# Designing a minibinder for a winged helix-turn-helix regulator

The target is a winged helix-turn-helix transcriptional regulator from Bacteroidota.

Target sequence: MKISNGEVVRIAQENNGRLTPQLLSEKTDLTRSEASRKLYLMLSEGVFRYEYDDNYLPVFALSNVVKRALESAGDPSFNYSYVAAKLSDREVISIALEAGGKISVTSLCVKGNVSVDDARNILERLQTKGVFDIEVKDNGSIIYVLNDQDLLK

Starting binder sequence: PSKLLGILKEALYLLSEEADDSHEEIIRKQAEKLMKEIKKKLGVKDNDVEKPSWDPKKNVLRIYFKNNKYYAEISAIGPFDYKLEIKKRRN

Predicted complex (target, then binder):
Amino acid sequence: MKISNGEVVRIAQENNGRLTPQLLSEKTDLTRSEASRKLYLMLSEGVFRYEYDDNYLPVFALSNVVKRALESAGDPSFNYSYVAAKLSDREVISIALEAGGKISVTSLCVKGNVSVDDARNILERLQTKGVFDIEVKDNGSIIYVLNDQDLLK
Amino acid sequence: PSKLLGILKEALYLLSEEADDSHEEIIRKQAEKLMKEIKKKLGVKDNDVEKPSWDPKKNVLRIYFKNNKYYAEISAIGPFDYKLEIKKRRN
Repeated sequence: MKISNGEVVRIAQENNGRLTPQLLSEKTDLTRSEASRKLYLMLSEGVFRYEYDDNYLPVFALSNVVKRALESAGDPSFNYSYVAAKLSDREVISIALEAGGKISVTSLCVKGNVSVDDARNILERLQTKGVFDIEVKDNGSIIYVLNDQDLLK
Repeated sequence: PSKLLGILKEALYLLSEEADDSHEEIIRKQAEKLMKEIKKKLGVKDNDVEKPSWDPKKNVLRIYFKNNKYYAEISAIGPFDYKLEIKKRRN
């Protein structure tokens, strides 16, 4: 049975907002490999950011977004259940509108609180539906641009 | 005491489901070999290392470097056997 994001966050809070794969494996029944994979997945989800400490050790530190959410909620053990929340098409469109009608996979990941893979799948699906057009920049990056047709339908 | 070596050691544990604490010496030796090869091929220093990224679908780890258009991609090709590819950044 795999550990929840909320349990990992709670363990990180007990360790000054920072974790390593080794520490996580010591505090849980995860192997070193499982702990590493969990932390990397949470890094891609924006829960942690990657830092180095004074001893050149890579450390996973709670992101500022998560720290602010925990301070507002008052219950550090609860608030980050990532498993159930999926963005609706309406919510994605709203986020894009607030960003000026253009959004990237990374921006949706951060603002919509979804994984990078989920953000990519959502934007590709909405582009297929005609909600977004794509714009490919000279460096090869992709920006999703809201179609200026009937954005309110 | 090297950032790149630390990242590589964790990467090798990440990439291999079979790696555990009993394999520390083998993992360390492989990580040192990769570090030497990366530094040789890219001419990078420890302070150049940026945030690594794991692709769970392909099970590869990518290490990026400041002001460098190339990155290192590492995958497992067997128990304690790892492949290094040097690739050009697309963005």

All structures and binding effects here are computed predictions, and experiments might show something different.

## Step 1: K9Y/P52L

The starting binder, the first working design, has no reliable placement on the target. What happens when K9 in its first helix becomes tyrosine and its loop residue P52 becomes leucine?

The calculation disfavors the pair, and it is dropped. The variant also lacks a reliable placement, so contacts cannot explain the loss.

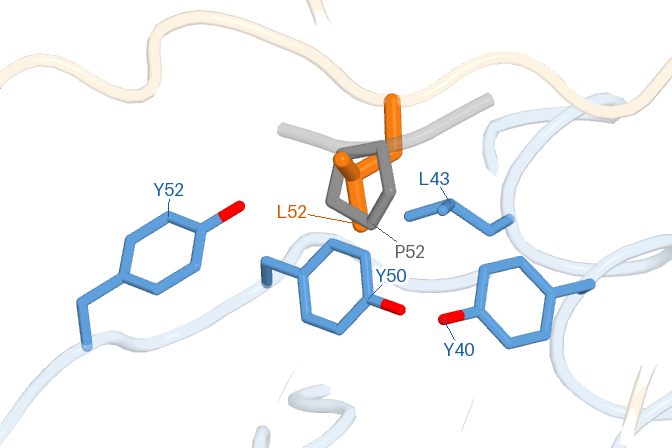
P52L near target Y40, L43, Y50 and Y52, with the old side chain gray, the new one orange and target residues blue. Dashes in these pictures mark polar contacts in a single prediction; the description keeps to bonds found in a majority of the models.

## Step 2: S2A/N91Q

Binder S2 and N91 lie in loops at opposite ends of the chain, with no assignable contacts. What do alanine and glutamine do there?

The prediction is essentially unchanged, and the working design stays. The binder's position remains uncertain.

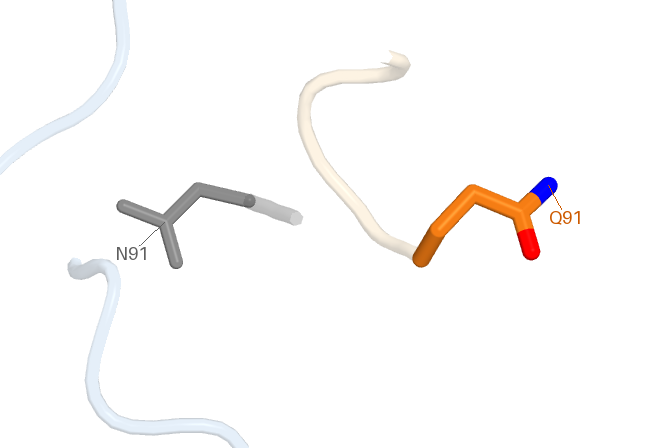
N91Q, with no target residue close enough to draw.

## Step 3: E17P

Binder E17, also without assignable contacts, sits in the loop after the first helix. How does proline fare?

It is expected to help and enters the working design. The binder now has a defined placement, with P17 grazing target S33 and R37. Such light contact suggests that proline acts mainly by restricting the loop's shape.

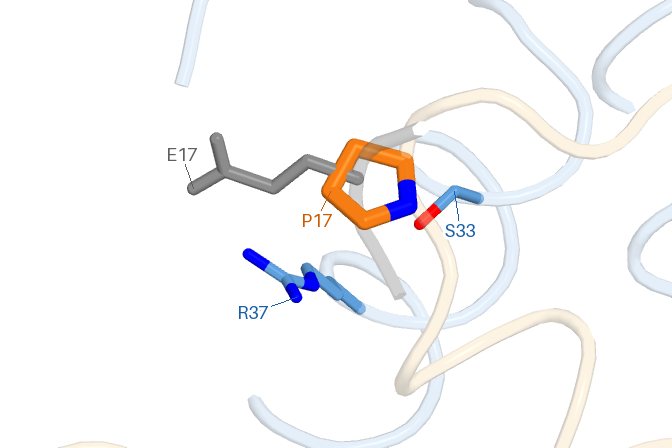
E17P beside target S33 and R37.

## Step 4: L14A

L14, in the binder's first helix, rests against target S36, R37 and Y40 and makes backbone hydrogen bonds to S33 and R37. What follows from trimming it to alanine?

The result is a predicted loss, so leucine stays. The binder can no longer be placed reliably, probably because nothing makes up for the nonpolar bulk removed near target Y40.

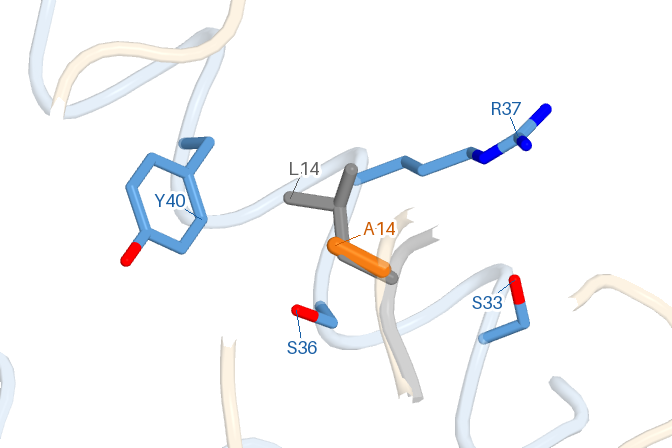
L14A with target S33, S36, R37 and Y40.

## Step 5: A19K/V49A

In the binder's loops, A19 brushes target R32 and V49 brushes target Y52. What if they become lysine and alanine?

The calculation strongly disfavors this pair, which is discarded. No dependable placement remains. Lysine may repel target R32, or alanine may leave its loop poorly supported, but the effects cannot be separated.

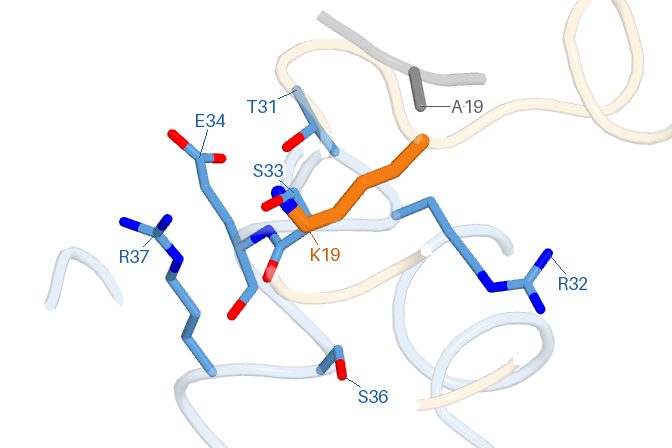
A19K near target R32, S33, E34 and R37.

## Step 6: P17N

The binder's loop residue P17 only skims target S33 and R37. How does asparagine, with its polar amide, compare?

It is expected to hurt, and proline stays. N17 hydrogen-bonds to target R37, and binder L15 and S16 gain backbone bonds to target R37 and S33. However, binder L14 loses its bond to S33, and binder D21 approaches the like-charged target E26. These costs, with a looser loop, may outweigh the new bonds.

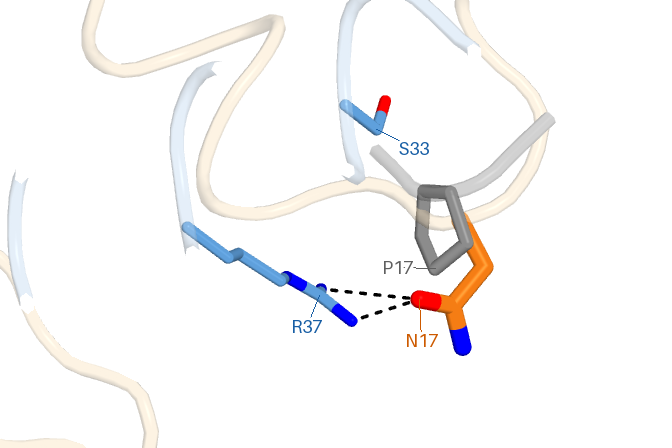
P17N beside target S33 and R37.

## Step 7: K3E/L15Y

In the binder's first helix, K3 lies against target Y52 and Y56, while L15 just reaches target R37. What do glutamate and tyrosine bring?

They bring a large predicted loss and are dropped. The placement becomes uncertain. Glutamate may suit the aromatic rings less than lysine's long, positively charged chain, though the bulky tyrosine could also be responsible.

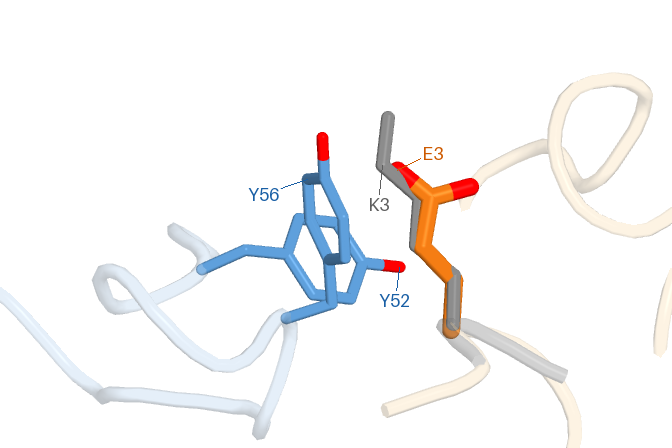
K3E with target Y52 and Y56.

## Step 8: P1M/P52L

Two binder loop prolines meet tyrosines: P1 touches target Y56, and P52 touches target Y40 and Y50. How do methionine and leucine fare in their places?

Together they are expected to hurt badly, and neither is kept. The binder loses its defined position. Proline both constrains the backbone and sits well against aromatic rings, which may explain why both variants containing P52L are disfavored, although neither isolates it.

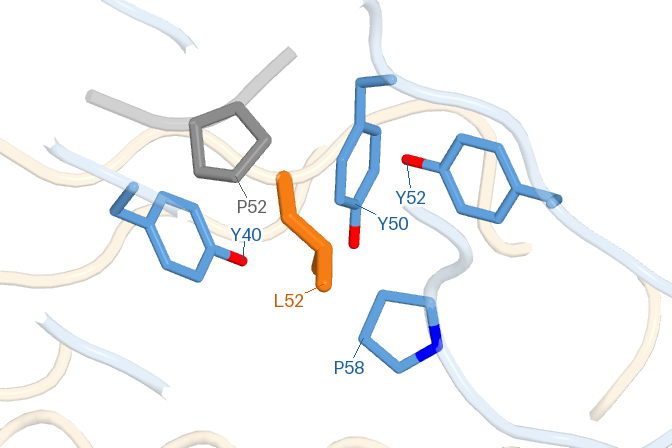
P52L among target Y40, Y50, Y52 and P58.

## Step 9: E10Q

E10, in the binder's first helix, forms a salt bridge with target R32 and leans on target P21 and P58. What happens when glutamine removes its charge?

The calculation disfavors the replacement, so glutamate remains. Q10 still touches both prolines but trades the salt bridge for hydrogen bonds to target Y40 and Y50. Binder N59 gains a hydrogen bond to target R37, while binder P1 leaves target Y56. The lost charge pairing is the likeliest cost.

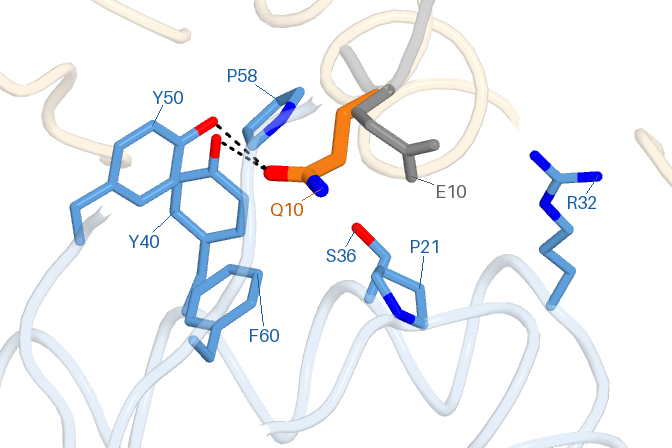
E10Q with target P21, R32, Y40, Y50 and P58.

## Step 10: S16N/W54F

The binder's loop residue S16 grazes target S33, and W54, in its first strand, covers target R37, Y40 and L41. What is the effect of asparagine and phenylalanine?

A predicted loss leaves the working design unchanged. The variant cannot be positioned with confidence. Phenylalanine may be too small to span tryptophan's patch, though S16N could contribute.

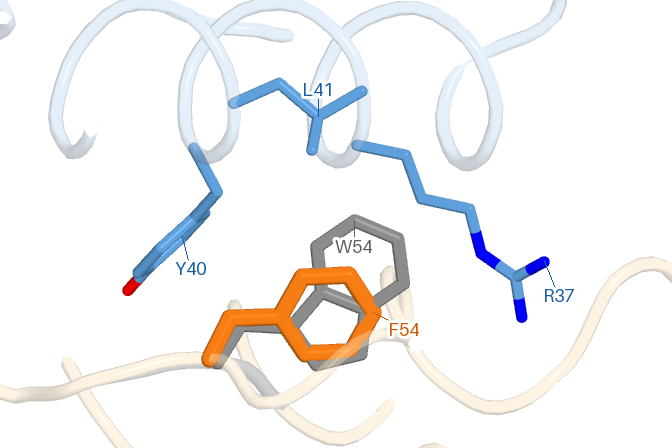
W54F against target R37, Y40 and L41.

## Step 11: I7F/W54V

I7, in the binder's first helix, contacts target Y52. What if it grows to phenylalanine while binder W54, lying across target R37, Y40 and L41, shrinks to valine?

The combination is expected to hurt and is set aside. F7 meets target Y40 and Y50, while V54 retains only Y40. Binder K3, A11 and N59 gain contacts, but binder L61 loses target Y40. Reduced coverage at position 54 is again a plausible cause, as is crowding at position 7.

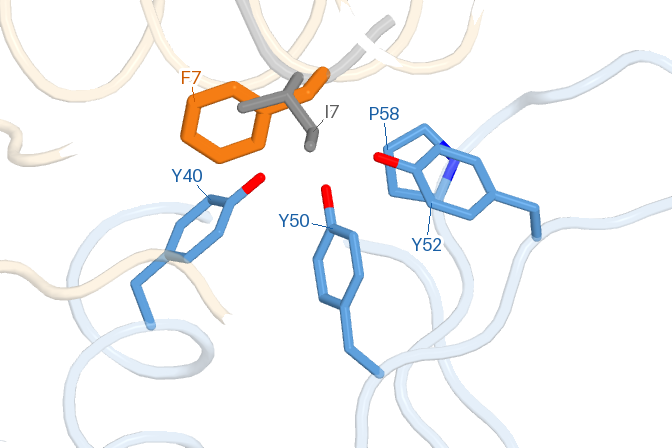
I7F near target Y40, Y50, Y52 and P58.

## Step 12: S16D/K51M

In the binder's loops, S16 lightly touches target S33 and K51 rests on target L43 and Y50. How do aspartate and methionine compare?

The calculation favors the pair, and both join the working design. Each keeps its predecessor's contacts. Binder L15 gains a backbone hydrogen bond to target R37, and binder D21 meets target Q22, though it also nears the like-charged E26. Methionine plausibly suits the nonpolar patch, and aspartate the nearby arginines, but this step cannot divide the credit.

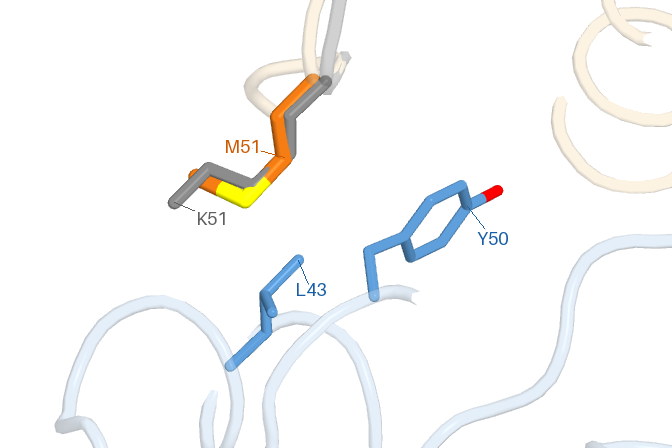
K51M against target L43 and Y50.

## Step 13: I7A

Binder I7 leans from the first helix onto target Y52. What does shortening it to alanine do?

This gives a predicted gain and is carried forward. A7 makes only glancing contact with target Y50, Y52 and P58, and binder P1 loses contact with target N55. The contacts alone do not explain the gain, but a small side chain may let the helix settle more comfortably.

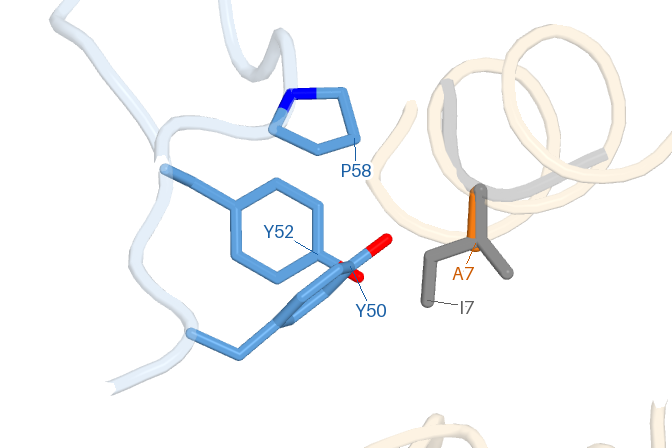
I7A near target Y50, Y52 and P58.

## Step 14: A7I/D16S

Binder A7 skims target Y50, Y52 and P58, and binder D16 skims target S33. What happens when both return to their starting identities?

The predicted loss is large, so A7 and D16 stay. I7 presses against target Y50 and Y52, and binder P52 gains target Y40. Meanwhile, binder E10 leaves target P58, and target R37 loses its packing with binder L14 and its backbone bond with L15. Isoleucine may displace the helix. Since the loss exceeds the gain from I7A, D16 probably matters too.

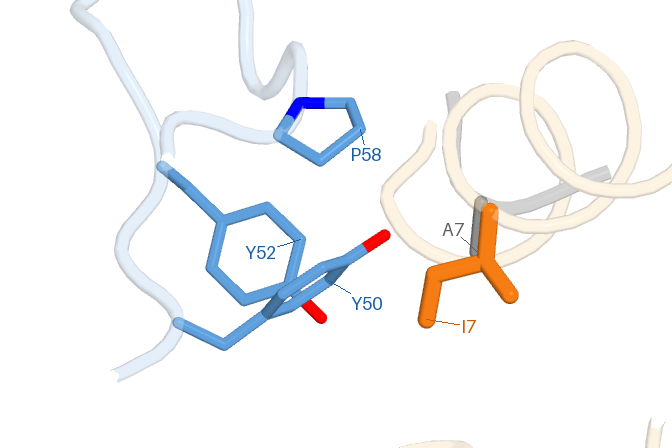
A7I near target Y50, Y52 and P58.

## Step 15: L14E/S53V

The side chain of binder L14 nestles against target S36, R37 and Y40, whereas S53, in the binder's first strand, has no lasting target contact. How do glutamate and valine fare?

They are strongly disfavored by the calculation and discarded. No reliable placement survives. Burying a charge beside target Y40 may be costly even with R37 nearby, although S53V cannot be ruled out.

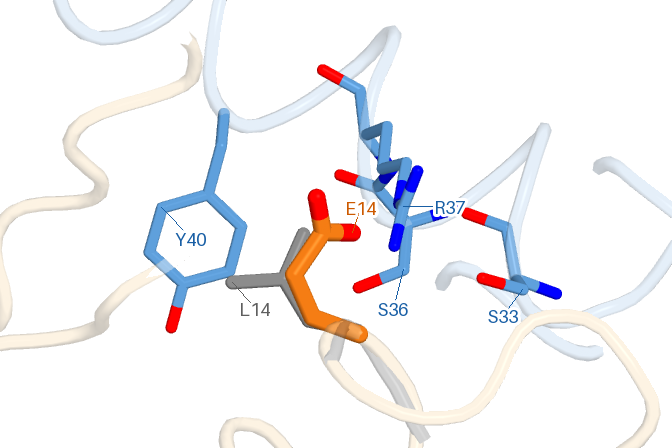
L14E with target S33, S36, R37 and Y40.

## Step 16: L14A/L61M

Binder L14 touches target S36, R37 and Y40, and L61, in the binder's second strand, also touches Y40. What if they become alanine and methionine together?

The pair is expected to help and becomes part of the working design. Both residues contact target Y40, and A14 keeps the backbone bonds to target S33 and R37. Binder E10 gains contact with Y40 and a hydrogen bond to target S36, while binder D16 gains a backbone bond to S33.

L14A alone is disfavored in step 4, so context appears to matter. Flexible methionine may compensate for the smaller alanine, but the replacements adopted in between could also contribute.

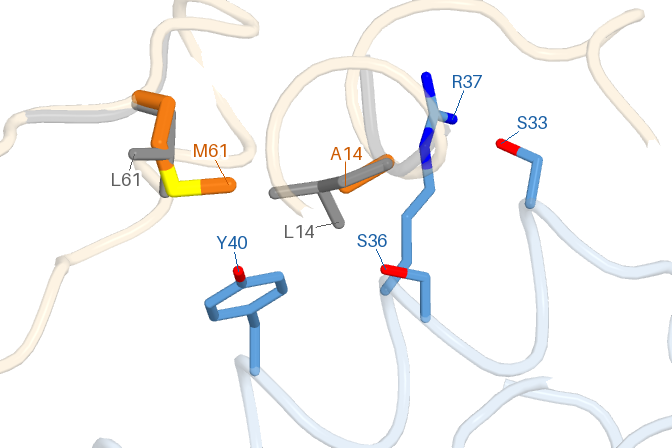
L14A/L61M with target S33, S36, R37 and Y40.

## Step 17: E10D/D21E

The binder's helical E10 and loop residue D21 both form salt bridges with target R32. E10 also meets target P21, S36 and Y40, and D21 meets target Q22. What follows from exchanging the two acids?

The exchange is a predicted loss and is not kept. The binder shifts: D10 touches only target P58, and E21 keeps its salt bridge but loses target Q22. With charge unchanged, side-chain length is the likely cause.

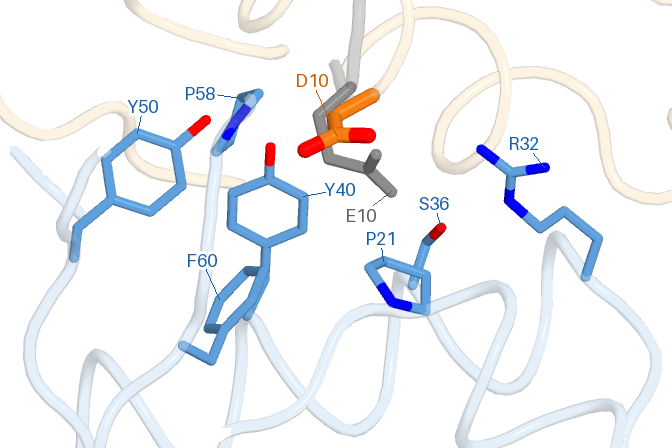
E10D with target P21, R32, S36, Y40 and P58.

## The final design

The best design comes from step 16 and carries I7A/L14A/S16D/E17P/K51M/L61M. It shows a large predicted gain over the start, with a confidently modelled interface.

Final binder sequence: PSKLLGALKEALYALDPEADDSHEEIIRKQAEKLMKEIKKKLGVKDNDVEMPSWDPKKNVMRIYFKNNKYYAEISAIGPFDYKLEIKKRRN

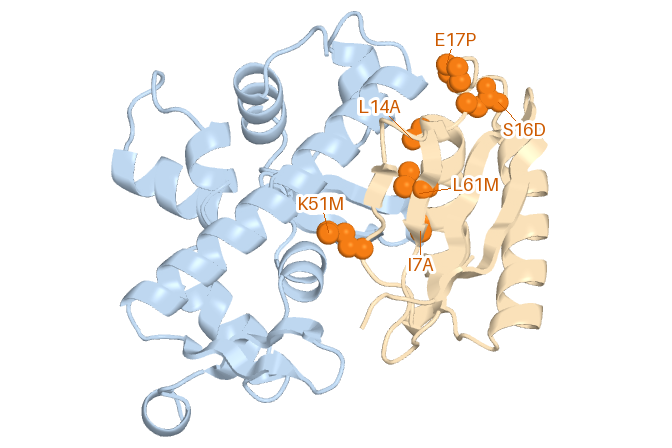
The final complex, with the target pale blue, the binder pale orange and side chains that differ from the start as orange spheres.

## What this target wants from a binder

The predictions favor acids of suitable length around target R32: glutamate at binder position 10 and aspartate at 21. Target S33 and R37 take backbone hydrogen bonds from binder residues 13 to 16, an arrangement apparently supported by P17 and probably D16.

Around target Y40, they favor a nonpolar cluster of binder A14, P52, W54 and M61, with a small residue nearby at position 7. Binder W54 and P56 cover target L41, binder M51 covers target L43 and Y50, and binder P1 and K3 meet target Y56, with K3 also reaching target Y52.

The predictions argue against neutralizing binder E10, replacing P17, or trimming L14 without changes around it. On the weaker evidence of paired replacements, they also discourage shortening E10, shrinking W54, replacing P52, adding bulk at 7, and placing glutamate at 3 or 14 or lysine at 19.